Interviewer: How does a small helical binder hold on to a site where greasy side chains lie among charged groups and exposed backbone? The target is a DUF4363 domain-containing protein from Bacillales.

Target sequence: MVKRISLMLLAFIVLSGCSTGSKEFKVQMNAIEQQLISEDWEALSPQLNTLVEAYDKNKWKIQLLGDEGEYERLYESINRLRAAVDSKDAESASLELATLKTIVQDIYSL

Starting minibinder: SAAELYRILKLEFMAVLALADDDPELRREMLEALKERDERMIQGASPAEQRVGQEMIRRYERVMAQ

Here is the predicted structure of the unmutated complex.
Amino acid sequence: MVKRISLMLLAFIVLSGCSTGSKEFKVQMNAIEQQLISEDWEALSPQLNTLVEAYDKNKWKIQLLGDEGEYERLYESINRLRAAVDSKDAESASLELATLKTIVQDIYSL
Amino acid sequence: SAAELYRILKLEFMAVLALADDDPELRREMLEALKERDERMIQGASPAEQRVGQEMIRRYERVMAQ
């Protein structure tokens, strides 16, 4: 009993002070959101490449934290976001960004 | 319940992963230890709890095979 409580307290301290990868995704998604608001299509392409790199870097954590359907939907959402940006379709890009944020939140939630 | 077991195992995971983030050898060792613990833990558990534990073990194995 005491060991479980101590481990849970340690986990909360570690998660609150160290990123398990969710902060890196949030930074990239926030940058994309600002660039969509500004309709800065030239900045969006390299920003999406950075998002893909964050996905690849954190894929092993995502595979442990989410089920196969969740991380497959994450990958698909990133690809749909890229397609919307490539087409300069701000409405589709904003909708897909909202979907992407939800998937990331679900994977990293308890 | 099985839902509570899933949340507990996932929380333990988040702590373990944060500790082993920059050390693939430690990550593998910790995942192997979690697998062995969960295999023992689900012996005698309800069928629903066994399914949760088996799914977590599948995730450990998938990551260790990379």
């Amino acid at each position: 009993m005491v060991k479980r409580i101590s481990l849970m307290l340690l986990a909360f301290i570690v998660l609150s002070g160290c990123s398990t990868g969710s902060k890196e995704f949030k930074v990239q998604m926030n940058a994309i959101e600002q660039q969509l608001i500004s309709e800065d299509w030239e900045a969006l392409s390299p920003q999406l490449n950075t998002l893909v790199e964050a996905y690849d870097k954190n894929k092993w954590k995502i595979q442990l934290l989410g089920d196969e359907g969740e991380y497959e939907r994450l990958y698909e959402s990133i690809n749909r976001l890229r397609a919307a940006v490539d087409s300069k379709d701000a409405e589709s890009a904003s909708l897909e960004l909202a979907t992407l944020k939800t998937i990331v939140q679900d994977i990293y939630s308890l | 319940s099985a839902a509570e077991l899933y949340r507990i195992l996932k929380l333990e995971f988040m702590a373990v992963l944060a500790l082993a983030d920059d050390d693939p050898e430690l990550r593998r060792e910790m995942l192997e230890a979690l697998k062995e613990r969960d295999e023992r833990m689900i012996q005698g558990a309800s069928p629903a709890e066994q399914r949760v534990g088996q799914e977590m073990i599948r995730r450990y194995e998938r990551v260790m095979a990379q």

Designer: It has to cover the nonpolar surface while leaving polar groups with partners or access to water. Every complex here is a model, and every outcome a prediction drawn from it.

Interviewer: The first candidate is Leu17→Met, in the binder's first helix. The leucine rests against target Trp60, Lys61 and Leu65. What happens?

Designer: It ranks higher and becomes the best design so far. Methionine keeps those neighbors and adds target Thr20 and Leu64, while binder Arg62 meets target Gln63. The longer, flexible chain probably adapts well to this patch.

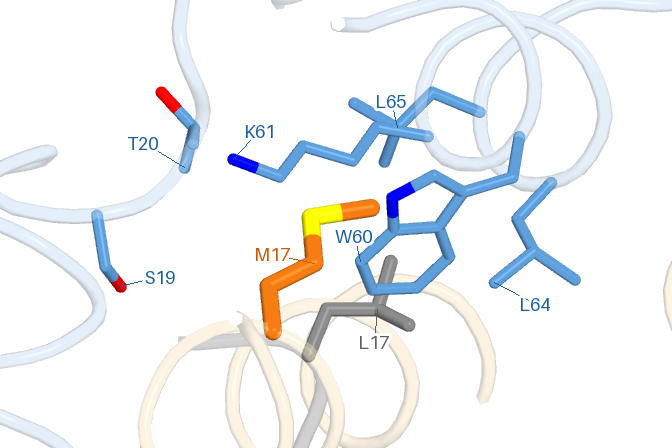
Leu17→Met near target Trp60, Lys61, Leu64 and Leu65, with the old side chain gray, the new one orange and target residues blue. Only one of the repeated predictions is pictured each time, with dashes for its possible hydrogen bonds; the description keeps to bonds found in a majority of the models.

Interviewer: What about Arg7→Pro/Glu55→Gln? Arg7, in the first helix, lies against target Leu110, and Glu55, in the third, grazes target Asp67.

Designer: Computed binding goes down, so both are dropped. Neither new residue keeps a steady contact, and binder Lys10 loses its hold on target Leu65. Proline lacks the backbone NH that a helix uses and may distort it, though the two effects cannot be separated.

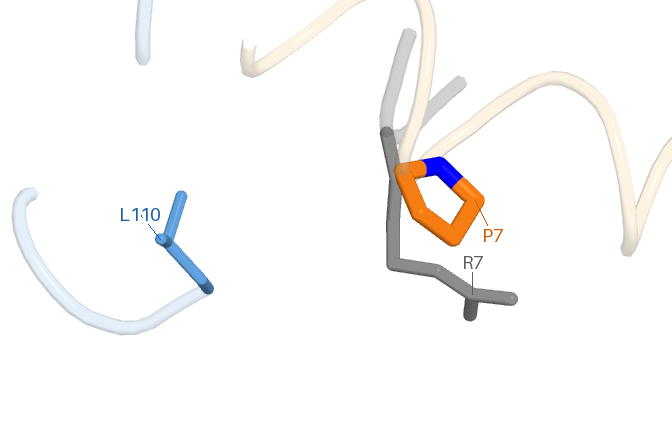
Arg7→Pro beside target Leu110.

Interviewer: And Val63→Ala? This third-helix valine sits on target Trp60 and Leu64.

Designer: It ranks far lower, and the complex has no reliable arrangement from which to read contacts. A lone methyl group presumably cannot fill the space that valine occupies against those nonpolar side chains.

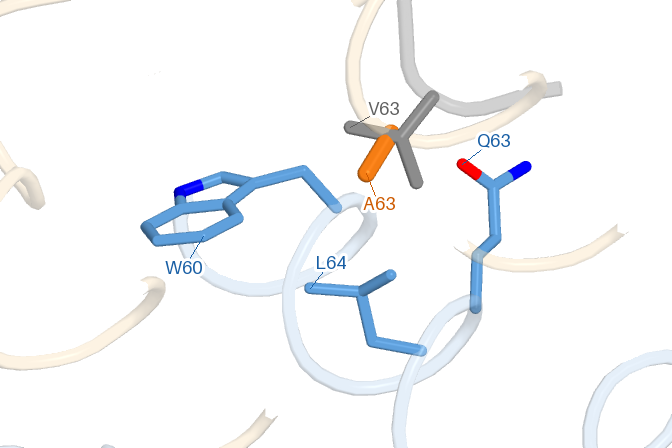
Val63→Ala, laid onto the earlier design's pose, with target Trp60, Gln63 and Leu64.

Interviewer: Take Arg59→Lys, on the same helix. The arginine hydrogen-bonds to the backbone of target Leu64 and Leu65 and lies along Gly66 and Asp67.

Designer: Predicted affinity is much lower, and the binder's placement becomes uncertain. Lysine keeps the positive charge, so charge alone seems insufficient. Arginine's flat guanidinium group can span neighboring carbonyls in a way that lysine's compact tip may not.

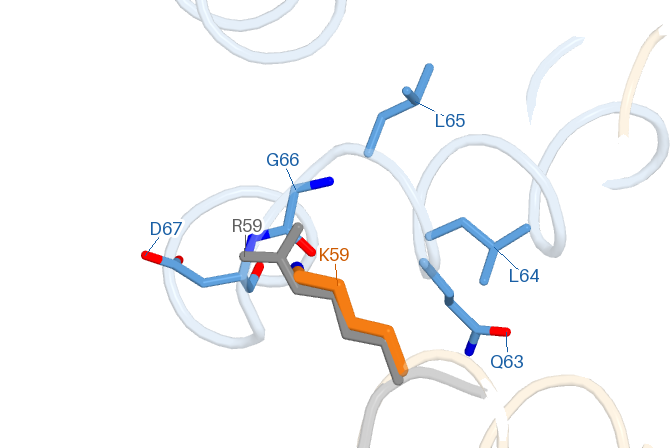
Arg59→Lys, superimposed on the earlier pose, with target Gln63 through Asp67.

Interviewer: How does Arg62→Gly fare? In the best design so far, this third-helix arginine touches target Gln63, forms a salt bridge with Glu68 and hydrogen-bonds to Tyr71.

Designer: It is computed to be strongly unfavorable, with no trustworthy binding geometry. Glycine has no side chain to make those interactions and tends to loosen helices. Either could contribute.

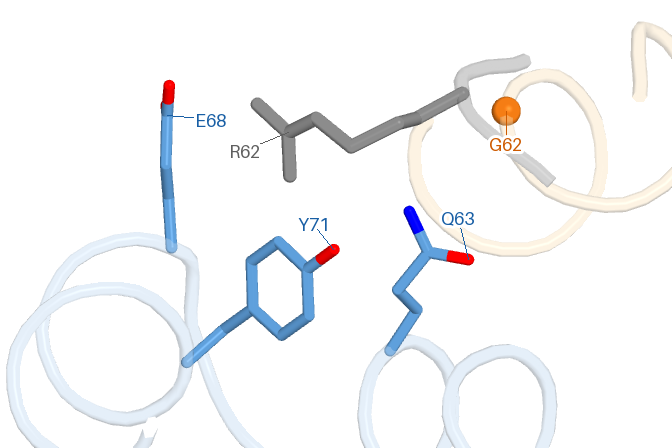
Arg62→Gly with target Gln63, Glu68 and Tyr71.

Interviewer: Consider Ala18→Gln/Arg59→Val. Ala18, in the first helix, has no lasting target contact, while Arg59 bonds to the target backbone at Leu64 and Leu65.

Designer: Computed binding falls sharply, and no convincing pose emerges. Valine's side chain cannot donate hydrogen bonds, which makes it the likelier cause, but glutamine's share is unknown.

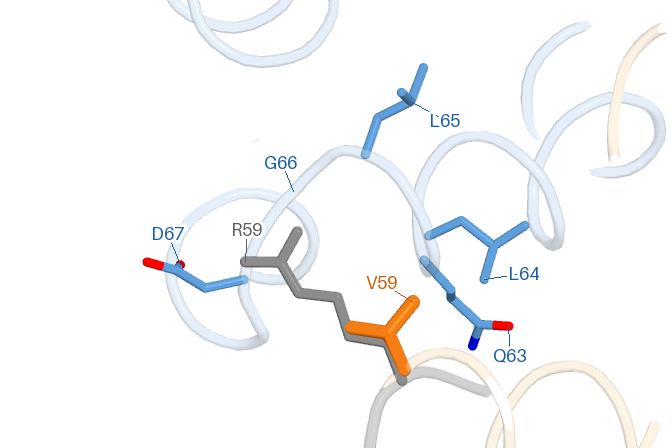
Arg59→Val, placed on the earlier pose, with target Gln63 through Asp67.

Interviewer: What does Leu11→Ile do? That first-helix leucine only brushes target Leu110.

Designer: It is predicted to be neutral and is not kept. Isoleucine leans on target Ile13 instead, apparently trading one peripheral nonpolar contact for another.

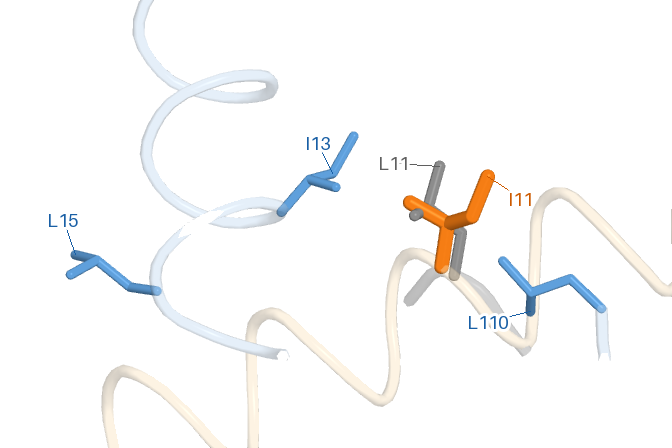
Leu11→Ile among target Ile13, Leu15 and Leu110.

Interviewer: And Ala18→Leu, where the alanine has no steady partner on the target?

Designer: The ranking hardly moves, so alanine stays. Leucine just grazes target Ser19, probably burying too little surface to matter.

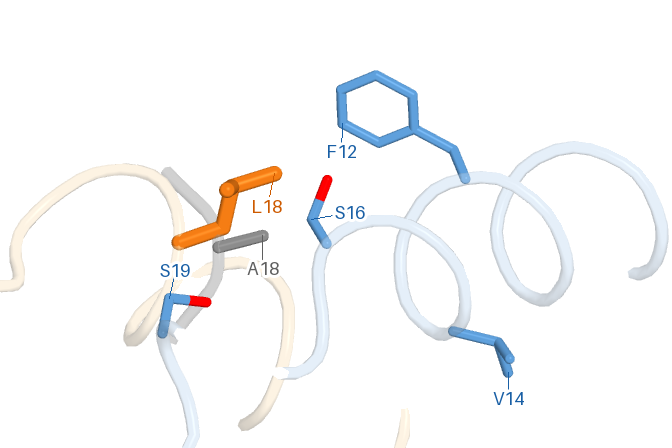
Ala18→Leu near target Phe12, Val14, Ser16 and Ser19.

Interviewer: Next is Met14→Phe, in the first helix. The methionine contacts target Val14 and Leu110.

Designer: Predicted affinity is higher, and phenylalanine is carried forward. The ring keeps target Leu110 and reaches Gly17, Cys18, Leu65 and Tyr108, suggesting that it fills a broad hydrophobic hollow more fully. The gain comes even though binder Met17 gives up target Thr20 and Leu64.

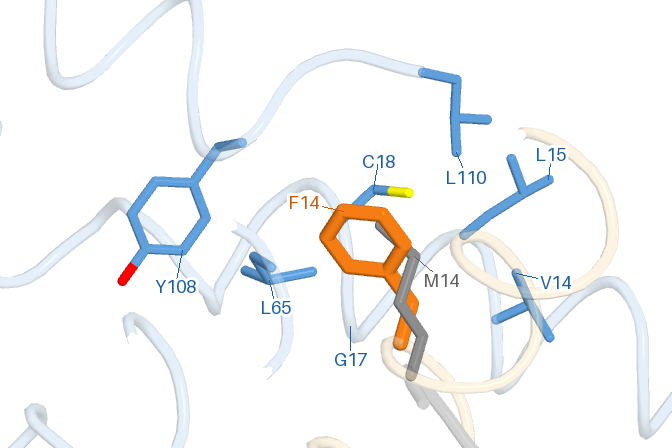
Met14→Phe with target Val14, Gly17, Cys18, Leu65, Tyr108 and Leu110.

Interviewer: What of Leu11→Ala/Met17→Ile? Leu11 now touches target Val14 and Leu110, and Met17 touches target Trp60, Lys61 and Leu65.

Designer: The pair is computed to be favorable, and both join the best design so far. Ala11 still meets target Leu110, and Ile17 keeps methionine's partners, while binder Phe14 loses target Cys18. The contacts don't explain the gain. Isoleucine's lower flexibility or alanine's liking for helices might help, but neither substitution can be credited alone.

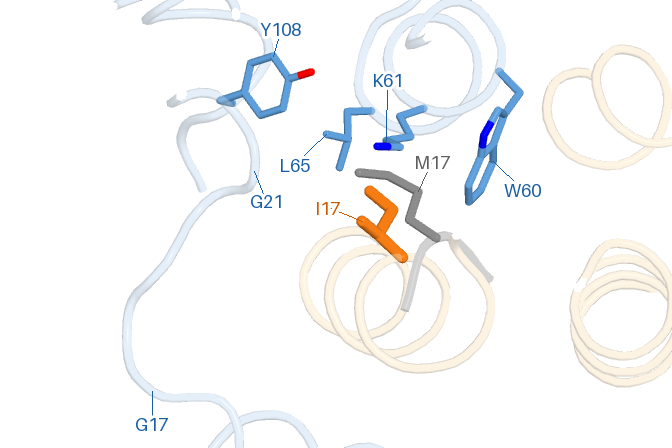
Met17→Ile with target Trp60, Lys61, Leu65 and Tyr108.

Interviewer: Suppose the substitution is Arg59→Leu, with the arginine still bonded to the backbone of target Leu64 and Leu65.

Designer: That is predicted to be severely deleterious, leaving the docking unresolved. Leucine offers nonpolar bulk but nothing for carbonyl oxygens to pair with, a plausible mismatch for this spot.

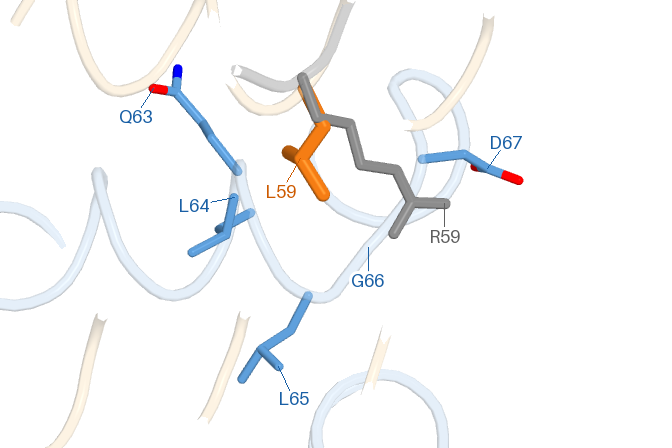
Arg59→Leu, overlaid on the earlier pose, with target Gln63 through Asp67.

Interviewer: How about Lys10→Ala? This first-helix lysine hydrogen-bonds to the backbone of target Leu65, Ile107 and Ser109, and its chain lies against Leu65 and Leu110.

Designer: The candidate ranks lower, so lysine stays. Alanine makes only glancing contact with target Leu110, and the hydrogen bonds vanish. Binder Ala11 also loses target Leu110, and binder Phe14 loses target Tyr108. The lysine seems to tether the target's C-terminal end and so support the packing nearby.

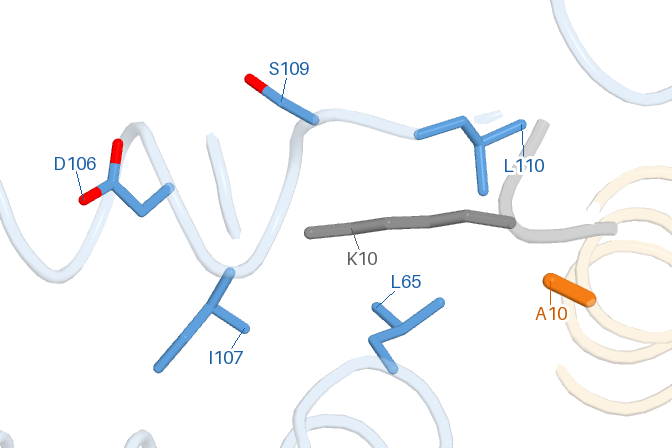
Lys10→Ala with target Leu65, Ile107, Ser109 and Leu110.

Interviewer: And Arg59→Asn, replacing the side chain that bonds to target Leu64 and Leu65 and runs past Gly66 and Asp67?

Designer: Computed binding drops steeply, with no dependable model of the interface. Asparagine can donate hydrogen bonds, but it is short and uncharged, and probably a poor stand-in for arginine's reach.

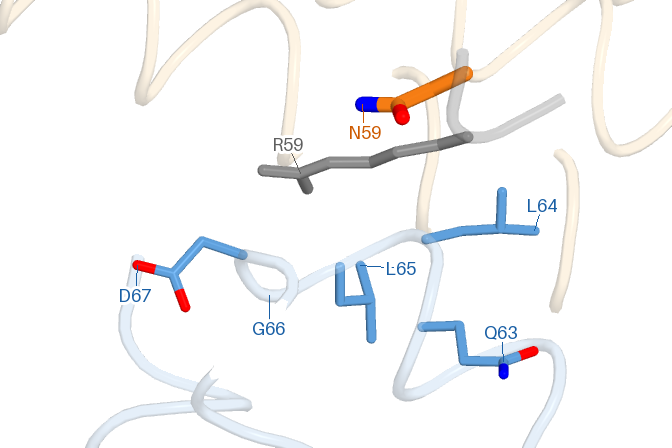
Arg59→Asn with target Gln63 through Asp67.

Interviewer: What happens with Phe13→Ala? That first-helix ring covers target Leu64 and Leu65.

Designer: It is predicted to be beneficial, and alanine is adopted. Ala13 still touches target Leu64. Binder Phe14 regains target Cys18, and binder Arg59 adds a hydrogen bond to the backbone of target Gly66, although minor contacts elsewhere disappear. The ring may have been crowding the interface, so that removing it lets other side chains settle.

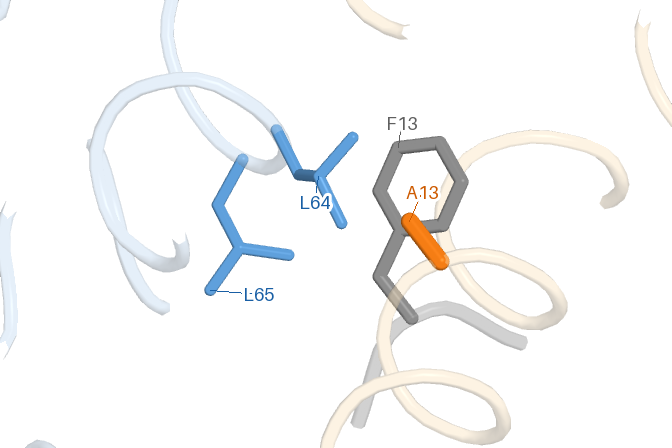
Phe13→Ala beside target Leu64 and Leu65.

Interviewer: And Leu19→Ala, a first-helix position without any persistent target contact?

Designer: Predicted affinity is essentially unchanged, and leucine is retained. Alanine only skims target Ile13, so this position probably contributes little to the interface.

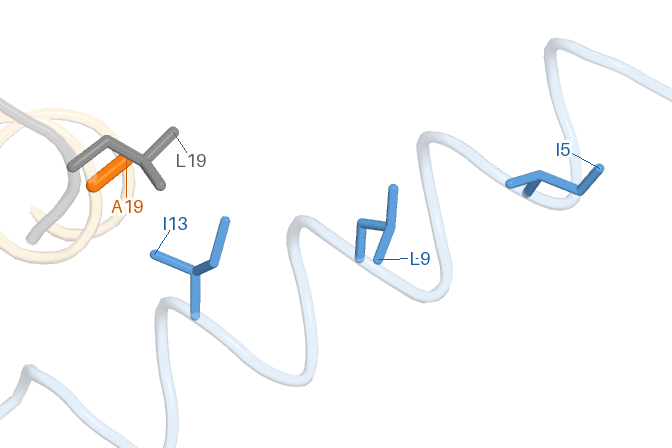
Leu19→Ala near target Ile5, Leu9 and Ile13.

Interviewer: What about Arg59→Asn/Gln66→Met? Arg59 now bonds to the backbone of target Leu64, Leu65 and Gly66. Gln66, at the binder's tail, hydrogen-bonds to target Gln63.

Designer: This ranks lower and is set aside, though it does adopt a defined pose. Asn59 bonds to target Leu64 and Gly66 but misses Leu65, and Met66 rests on target Lys59, Trp60 and Gln63. Binder Arg62 loses its salt bridge to target Glu68, and binder Glu55 sits near the like-charged target Asp67. Asparagine apparently replaces arginine only in part. Methionine may soften the loss, but this candidate also carries Ala13, unlike the earlier asparagine variant.

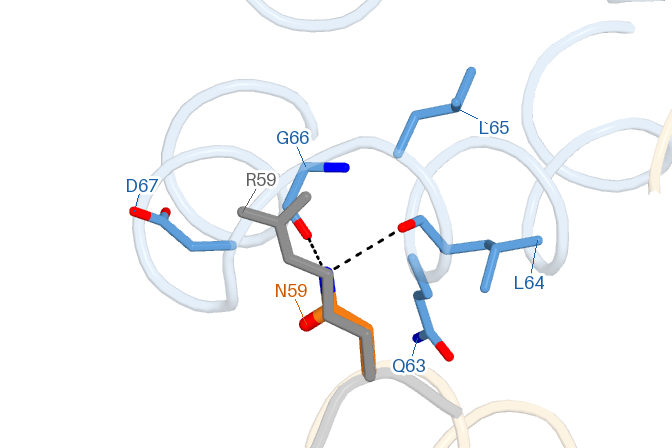
Arg59→Asn, from the paired substitution, with target Gln63 through Asp67.

Interviewer: Which design comes out best overall?

Designer: The one carrying Leu11→Ala/Phe13→Ala/Met14→Phe/Leu17→Ile. It ranks far higher than the start, and its modeled interface is confident.

Final sequence: SAAELYRILKAEAFAVIALADDDPELRREMLEALKERDERMIQGASPAEQRVGQEMIRRYERVMAQ

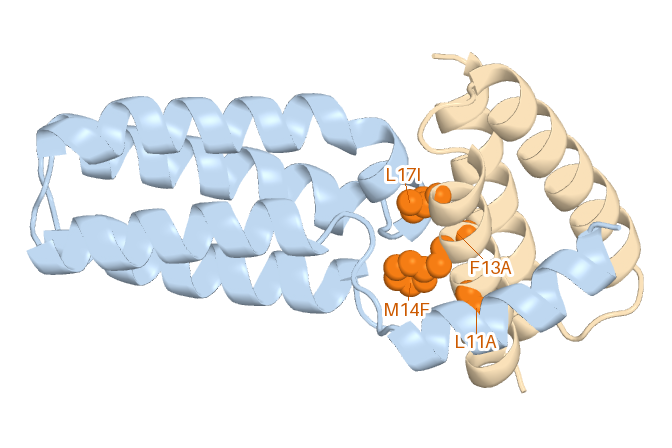
The final complex, with the target pale blue, the binder pale orange and side chains that differ from the start as orange spheres.

Interviewer: So what does this target want from a binder?

Designer: The predictions favor a fitted hydrophobic center with long, positively charged side chains around it. In the center, they favor an aromatic ring at binder position 14, against target Leu65, Tyr108 and Leu110, and a medium nonpolar residue at 17, against target Trp60, Lys61 and Leu65. Binder position 63 does better with valine than alanine over target Trp60 and Leu64, whereas 13 does better small.

Around that center, they favor binder Arg59 and Lys10 for bonding to the target's backbone, and binder Arg62 for target Glu68 and Tyr71. They argue against shortening any of these, even arginine to lysine at 59, and, less certainly, against proline in the first helix. The nonpolar swaps tried singly at binder positions 11, 18 and 19 make little predicted difference.